Engineer: The target is 2-hydroxychromene-2-carboxylate isomerase from Alphaproteobacteria.

Target sequence: MSEPIKFYFDFSSPYGYFAALKIDELAASFGRQVEWHPMMLGAAMKVTGAKPLAEIELKGDYCKNDWDRLARYMEVPWTLPAVFPIGTLAASRAFYWLDDQDDALAKRFALAAFNVYFGQGRDITPAETVAEFAEPLGVDRDALLAAVQDQAIKQRLKDETGKAIDAGVFGSPFYIIDGEPFWGADRLWMIRRWLKSGGW

Starting minibinder: MKLLSISPLFSDKGSVYADVYTDDNGNNIITYYLYYRDKDGNLQQKTLTLPYDEEYEDEYKEKRREALEWIDEQ

This is the structural model for those sequences.
């Protein structure tokens, strides 16, 4: 009946990881589909003047503690990687290349990327690392490596990032539900009630 | 069409995903995807598809865990 929920994130976002583990199940309980939109959050931060949360005095320490306790509460793997934050161009480009073919596979790829980075603590910046963790999913290694260098795929990520910023996306995770914006992993409870009630 | 994903499980030897779909007849199904390397180092993929009824969610989560245990024994 309704348009898909739009879920925006950067692969280098810890709160994005926690939200990615929950958003599809939440949406499905109300018969809703979710479009996943990795984006270059650094571009949005240039518009707003924002810094990564981990780099902000006082807030950074709070966030590290909050990620630890959220992972314990959710009972999911969690490690703050030694190399953090990172540029996630390769993973984000690979996502859109896969999503054009098979959106379920693209989501499995995205969850694998999050697990390698935030579950195992491995740096996912190199395209070769992305090809390595994608290969078990049936993704051809050389095809992925070619795709992340393909100009159309590079432009696709730029365009999707630009559209996200034009829609008002300033952080990760971010959700747009029937035109209504929500920001943060701590908004999933509100989104559930919004979907149940039709909004307020 | 795909309705939802149950949170995946990971180990050093592989991964288990579970996706719920509506088939062409409107029946809900759950498909488990097992991705692992066998003892010879070869990439393996196995699937198992069952009828899905949300009333039995705990049983589907348990089967996901059993699948990962099976992977760890390969």
């Amino acid at each position: 009946m309704s348009e898909p929920i739009k879920f925006y994130f950067d692969f280098s976002s810890p709160y994005g990881y926690f939200a990615a583990l929950k958003i599809d199940e939440l949406a499905a309980s109300f018969g809703r589909q979710v479009e996943w939109h990795p984006m270059m959050l650094g571009a949005a931060m240039k518009v707003t003047g924002a810094k990564p949360l981990a780099e902000i005095e006082l807030k950074g320490d709070y966030c590290k503690n909050d990620w630890d306790r959220l992972a314990r509460y959710m009972e999911v793997p969690w490690t703050l990687p030694a190399v953090f934050p990172i540029g996630t161009l390769a993973a984000s480009r690979a996502f859109y290349w896969l999503d054009d073919q098979d959106d379920a596979l693209a989501k499995r790829f995205a969850l694998a990327a999050f697990n390698v980075y935030f579950g195992q603590g491995r740096d996912i910046t190199p395209a070769e690392t992305v090809a390595e963790f994608a290969e078990p999913l049936g993704v051809d290694r050389d095809a992925l490596l070619a795709a992340v260098q393909d100009q159309a795929i590079k432009q696709r990520l730029k365009d999707e990032t630009g559209k996200a910023i034009d829609a008002g996306v300033f952080g990760s995770p971010f959700y747009i539900i029937d035109g209504e914006p929500f920001w943060g992993a701590d908004r999933l409870w509100m989104i559930r009630r919004w979907l149940k009630s039709g909004g307020w | 069409m795909k309705l939802l994903s149950i949170s995946p499980l990971f180990s050093d030897k592989g991964s288990v995903y579970a996706d719920v779909y509506t088939d062409d007849n409107g029946n809900n199904i759950i498909t488990y995807y097992l991705y692992y390397r066998d003892k010879d180092g070869n990439l393996q993929q196995k699937t198992l598809t069952l009828p899905y009824d949300e009333e039995y969610e705990d049983e589907y989560k348990e089967k996901r865990r059993e699948a990962l245990e099976w992977i760890d024994e390969q």

Analyst: All structures and binding changes here are computed predictions, unconfirmed by measurement.

Engineer: What happens with Y17F and D19F, both in the binder's second strand?

Analyst: The pair is predicted to be harmful, so the starting design remains the template, the best design so far. Binder Tyr17 lies against target Arg108 and Leu137 and hydrogen-bonds to the arginine's backbone, while binder Asp19 forms a salt bridge with its side chain. The variant cannot be placed reliably. Losing both polar groups may be why, though their effects cannot be separated.

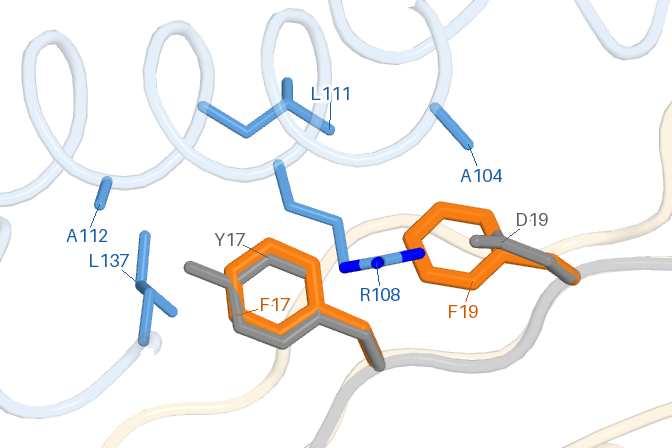
Y17F and D19F are laid onto the template's pose near target Arg108 and Leu137, with old side chains gray, new ones orange and target residues blue. The close-ups each come from a single predicted structure, whose polar contacts are dashed; the discussion ignores those that don't recur across predictions.

Engineer: What about F10M in the first strand, with Y21F in the second?

Analyst: They are expected to hurt. Binder Phe10 rests against target Ala112 and Asn115, whereas binder Tyr21 only grazes target Ala104 and Arg108. The new contacts are uncertain. Trading a flat ring for flexible methionine is a plausible cost, but the lost hydroxyl could matter too.

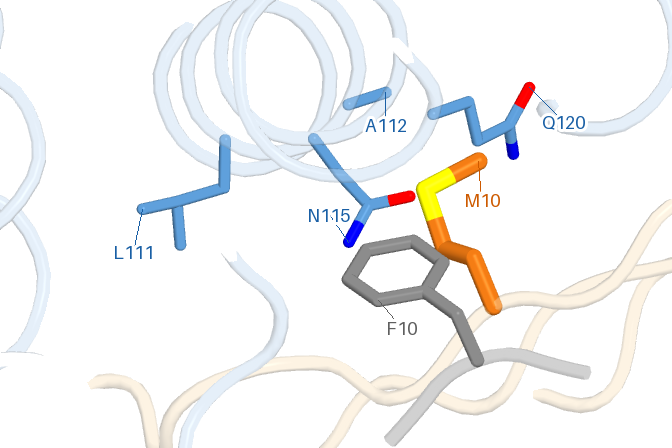
F10M is shown with target Leu111, Ala112, Asn115 and Gln120.

Engineer: And R37E, in the third strand?

Analyst: The modelled interface deteriorates, and no dependable pose emerges. Binder Arg37 hardly reaches target Glu135, but charges act at a distance, so glutamate may turn attraction into repulsion.

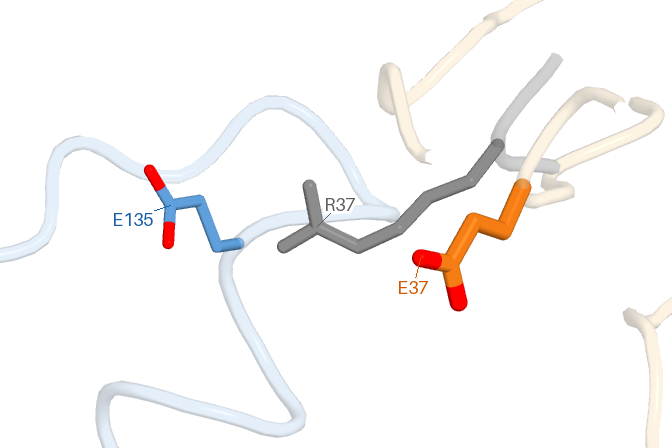
R37E is shown beside target Glu135.

Engineer: How do M1F at the N-terminus and L43M in the fourth strand fare?

Analyst: This variant is predicted to be harmful, and its placement is unclear. Binder Met1 only brushes target Gln33, while binder Leu43 sits against target Glu135 and Pro136. Branched leucine may fit the proline ring better than methionine does, although either mutation could be responsible.

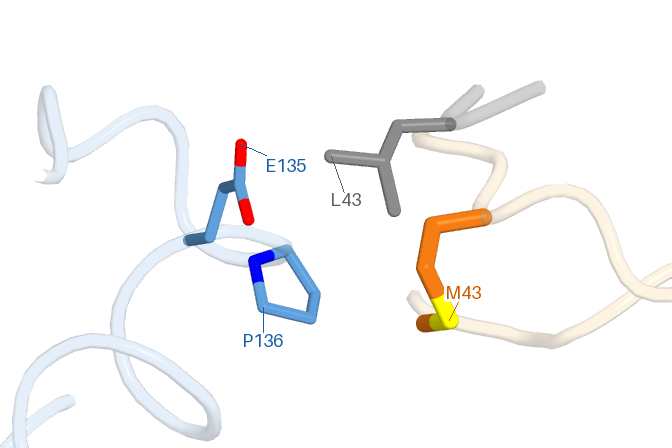
L43M is shown with target Glu135 and Pro136.

Engineer: What does Y33F do in the third strand?

Analyst: It is predicted to be harmless, with no gain, so the template stays. Both rings lie against target Arg108, which suggests that the hydroxyl of binder Tyr33 is dispensable.

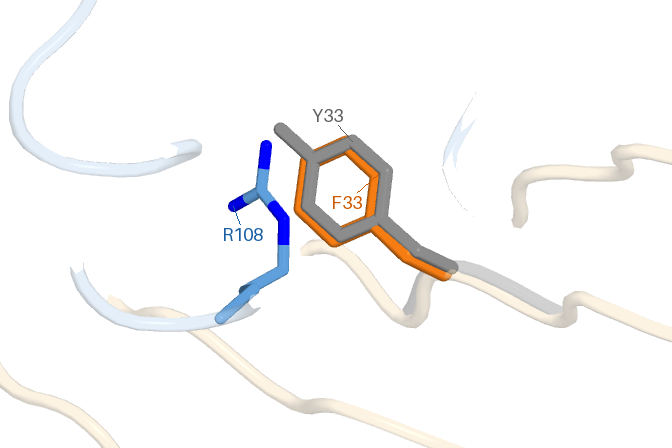
Y33F is shown next to target Arg108.

Engineer: And F10L by itself?

Analyst: That is expected to hurt. The binder gives up the ring that meets target Ala112 and Asn115, and its pose becomes uncertain. Leucine is also hydrophobic, so the site probably favors phenylalanine's size or flat shape.

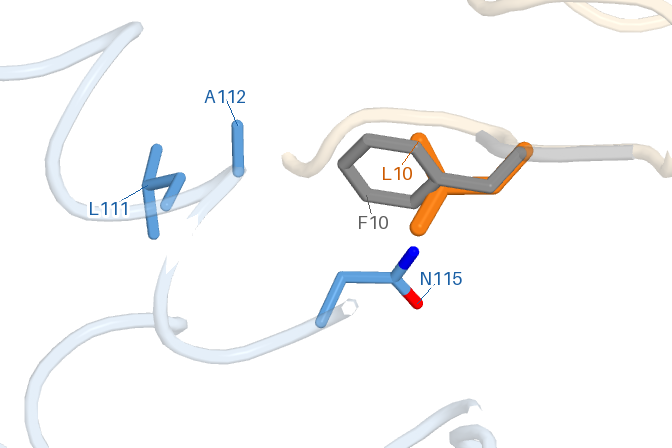
F10L is laid onto the template's pose near target Leu111, Ala112 and Asn115.

Engineer: What about M1Q?

Analyst: The modelled interface is essentially unchanged, and the mutation is not kept. Glutamine, like methionine, only skims target Gln33, so this end of the binder seems to contribute little.

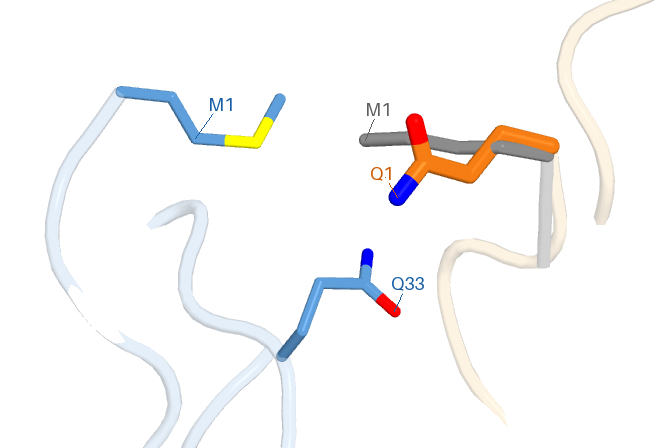
The binder's M1Q is shown with the target's Met1 and Gln33.

Engineer: Suppose R37E is combined with L43K.

Analyst: The combination is predicted to be harmful. Lysine could in principle pair with target Glu135, but no reliable pose supports that. The variant puts an acid near that glutamate and removes the leucine beside target Pro136, and either could be costly.

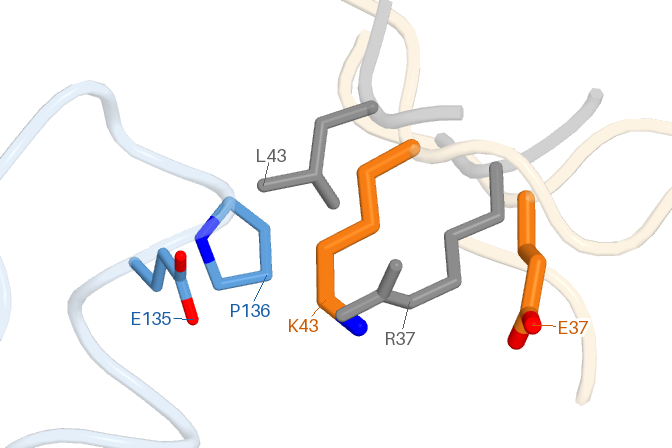
L43K and R37E are shown with target Glu135 and Pro136.

Engineer: How about M1S with L4A, in the first strand?

Analyst: They are predicted to be harmless but bring no gain, so neither is kept. Binder Ser1 has no lasting target contact. Binder Leu4 lies against target Glu25 and Ala28, while alanine just reaches Ala28, so the leucine's contacts appear expendable.

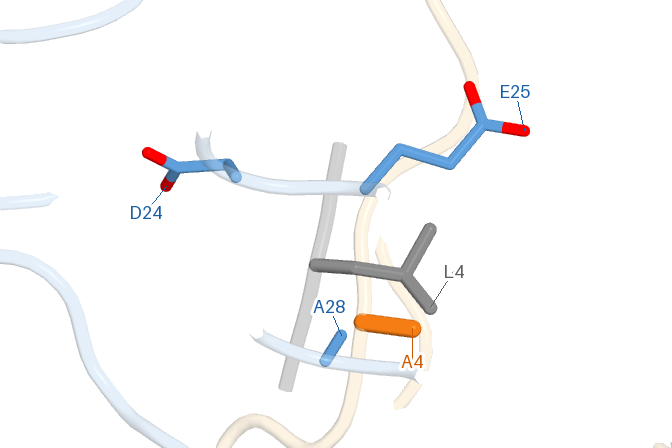
L4A is shown with target Asp24, Glu25 and Ala28.

Engineer: What comes of Y35Q, in the third strand?

Analyst: The modelled interface deteriorates. Binder Tyr35 hydrogen-bonds to target Arg108 and covers target Pro136 and Leu137. Glutamine's contacts are unresolved. It can form hydrogen bonds, but probably cannot replace a broad ring on that nonpolar patch.

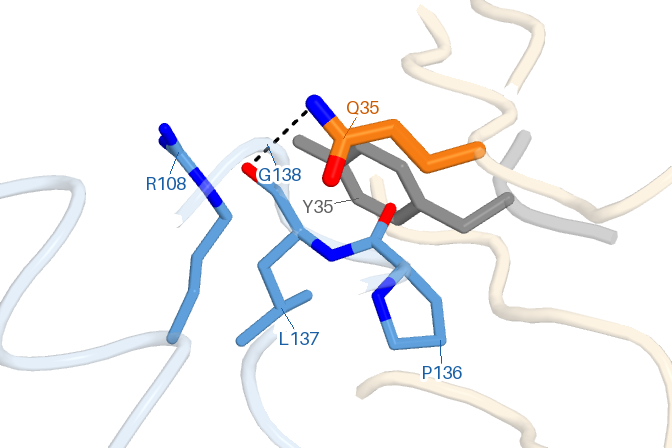
Y35Q is shown with target Arg108, Pro136 and Leu137.

Engineer: And Y17L?

Analyst: It is expected to hurt, and leaves the pose in doubt. Leucine has no hydroxyl to offer the backbone of target Arg108, and likely lacks the reach to span that residue and target Leu137 as binder Tyr17 does.

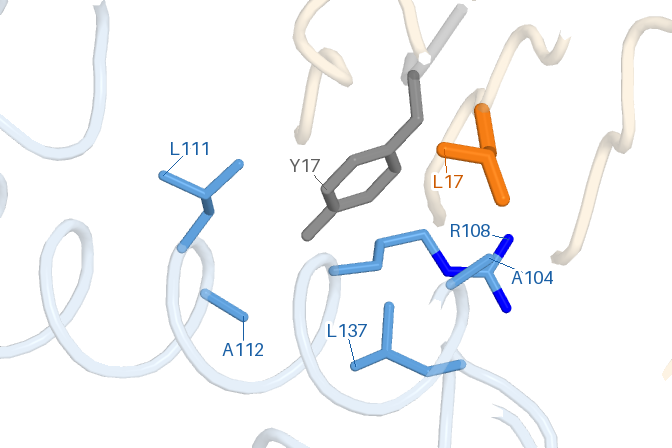
Y17L is laid onto the template's pose near target Arg108, Leu111 and Leu137.

Engineer: What about Y32F, in the third strand?

Analyst: This is predicted to be helpful, and the variant becomes the template. Neither ring makes a lasting target contact, yet the binder shifts. Its Leu3 and Ile6 gain backbone hydrogen bonds to target Gln33 and Asp24, respectively, and its Ser5 settles against that aspartate. Meanwhile, binder Leu4 eases off target Ala28, and binder Phe10 leaves target Ala112 and Asn115. The effect seems indirect, and the contacts do not explain why removing this hydroxyl moves the binder.

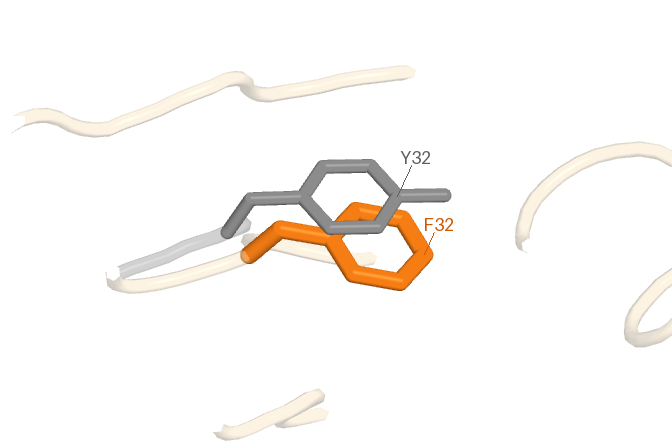
Y32F is shown with no target residue close enough to draw.

Engineer: On that template, what do D19Q and the third-strand mutation N28E do?

Analyst: The modelled interface deteriorates sharply, with no trustworthy pose. Binder Asn28 has no persistent target contact, whereas binder Asp19 forms the salt bridge with target Arg108. Losing that charge pair is the likelier cause, though this variant does not isolate it.

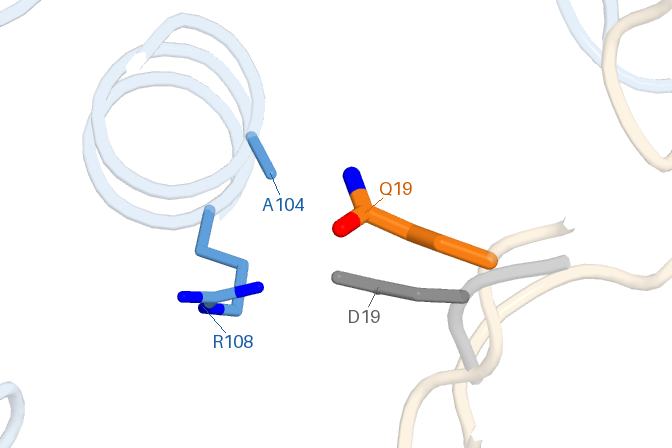
D19Q is laid onto the template's pose near target Ala104 and Arg108.

Engineer: And D19Q alone?

Analyst: It is predicted to be very harmful even without N28E, and again the binder cannot be placed with confidence. Neutral glutamine cannot form a salt bridge with target Arg108, and this template appears to depend on that attraction.

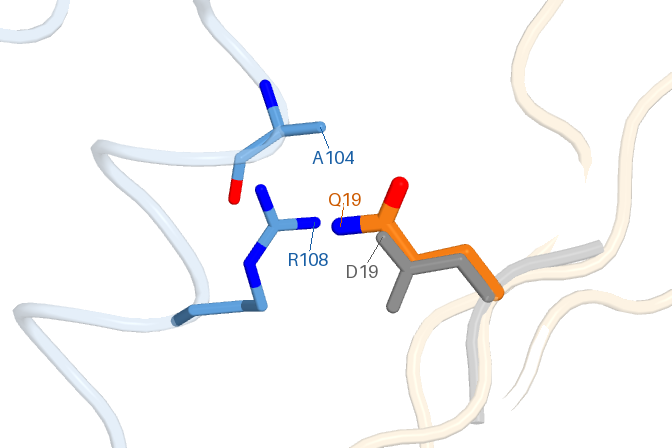
D19Q is overlaid on the template's pose beside target Ala104 and Arg108.

Engineer: What happens with L4I and P8A, both in the first strand?

Analyst: The modelled interface improves greatly, and both join Y32F in the template. Binder Ile4 is marginal, like the leucine before it, grazing target Ala28 and Arg32. Binder Pro8 sits against target Leu21 and Leu111, whereas alanine only brushes Leu111.

The gains lie nearby. Binder Ser7 meets target Glu25, and binder Phe10 moves from target Val76 to Leu111 and Asn115, although binder Leu43 loses its contact with target Glu135. Removing proline's backbone constraint may let the strand settle better, but isoleucine also favors strands, so neither earns the credit alone.

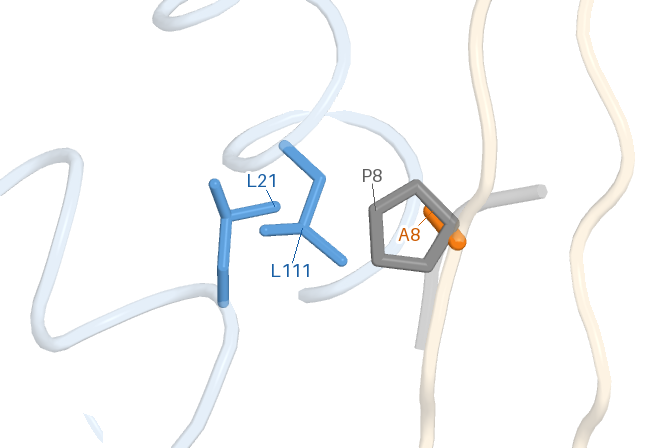
P8A is shown with target Leu21 and Leu111.

Engineer: How do Y33Q and Y35M fare together?

Analyst: They are expected to hurt badly. Binder Gln33 scarcely reaches target Arg108, which the tyrosine lay against. Binder Met35 still covers target Pro136 and Leu137 but loses the hydrogen bond to the arginine. Both mutations take support away from that one residue, which may explain the size of the loss.

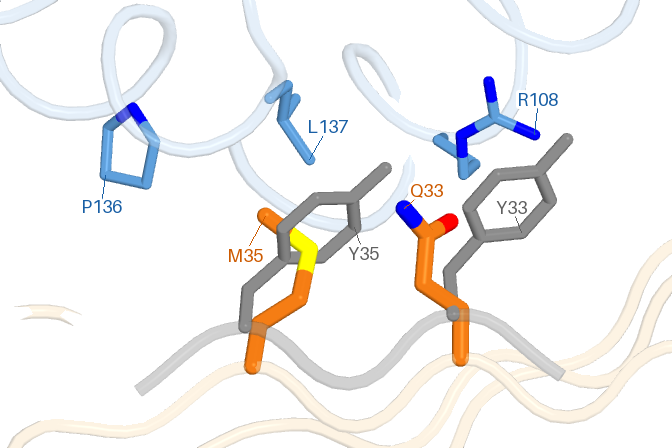
Y35M and Y33Q are shown with target Arg108, Pro136 and Leu137.

Engineer: What about D19Q with E57F, in the binder's helix?

Analyst: The pair is expected to help greatly, and this variant becomes the template. In place of the salt bridge, binder Gln19 hydrogen-bonds to target Arg108 and the backbone of target Ala104, nestling against both. Binder Tyr35 also closes against the arginine. Binder Glu57 was near the like-charged target Glu25, and phenylalanine now rests against that residue, presumably relieving repulsion.

D19Q alone was predicted to be very harmful on the earlier template, so its effect appears to depend on context. E57F, the intervening L4I and P8A, or their combination may make the difference.

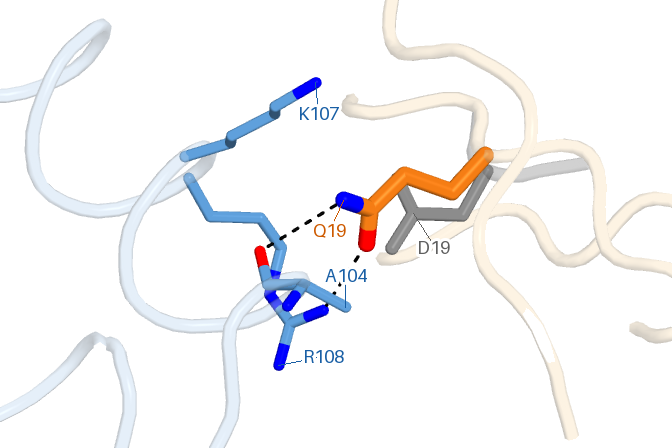
D19Q is shown with target Ala104, Lys107 and Arg108.

Engineer: And L3T in the first strand, with Q19V?

Analyst: These are predicted to be harmful, so the template stays. Binder Leu3 lies against target Asp103, Ala104 and Lys107. Threonine hydrogen-bonds to the aspartate and keeps the alanine contact, but loses the lysine. Binder Val19 only grazes target Ala104 and Arg108, without glutamine's hydrogen bonds, and binder Tyr17 loses its bond to the arginine's backbone. Those losses probably outweigh the new bond.

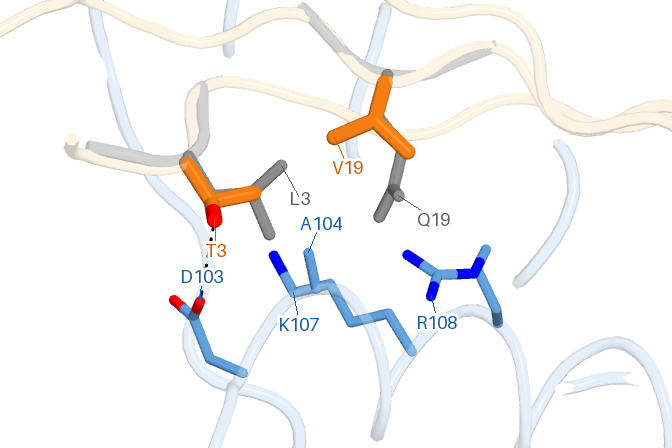
L3T and Q19V are shown with target Asp103, Ala104, Lys107 and Arg108.

Engineer: Which design is best overall?

Analyst: The one carrying L4I, P8A, D19Q, Y32F and E57F. Its interface is confidently modelled and predicted to be far better than that of the starting design.

Final sequence: MKLISISALFSDKGSVYAQVYTDDNGNNIITFYLYYRDKDGNLQQKTLTLPYDEEYFDEYKEKRREALEWIDEQ

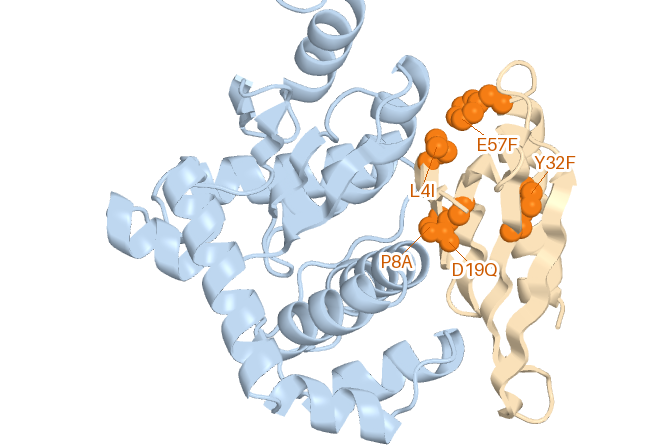
The final complex is shown with the target pale blue, the binder pale orange and the side chains that differ from the start as orange spheres.

Engineer: What does this target want from a binder?

Analyst: The predictions favor surrounding target Arg108 with rings and polar partners. On the binder, that means Tyr17 and Tyr35, which hydrogen-bond to it and cover the target's Pro136 and Leu137 patch, and an aromatic ring at position 33. Binder position 19 suits a polar partner for the arginine: aspartate in the earlier templates, or glutamine in the final combination.

They also favor a first strand that lies close along the target, with binder Leu3 against target Ala104 and Lys107, and binder Phe10 against target Pro77, Leu111 and Asn115. Between them, binder Ile6 makes a backbone hydrogen bond to target Asp24 and offers a nonpolar side chain to target Trp36 and Leu111. Binder Ile4 and Ala8 are favored as a pair, as is Phe32 on its own, despite little or no direct contact. Target Glu25 ends up with a hydrogen bond from binder Ser7, a salt bridge from binder Arg64 and an uncharged neighbor in binder Phe57.

The predictions argue against acidic side chains near target Glu135 and probably Glu25, against replacing the binder's rings at positions 10, 17 and 35 with the nonaromatic residues tried, and against removing a partner of target Arg108 without compensating contacts.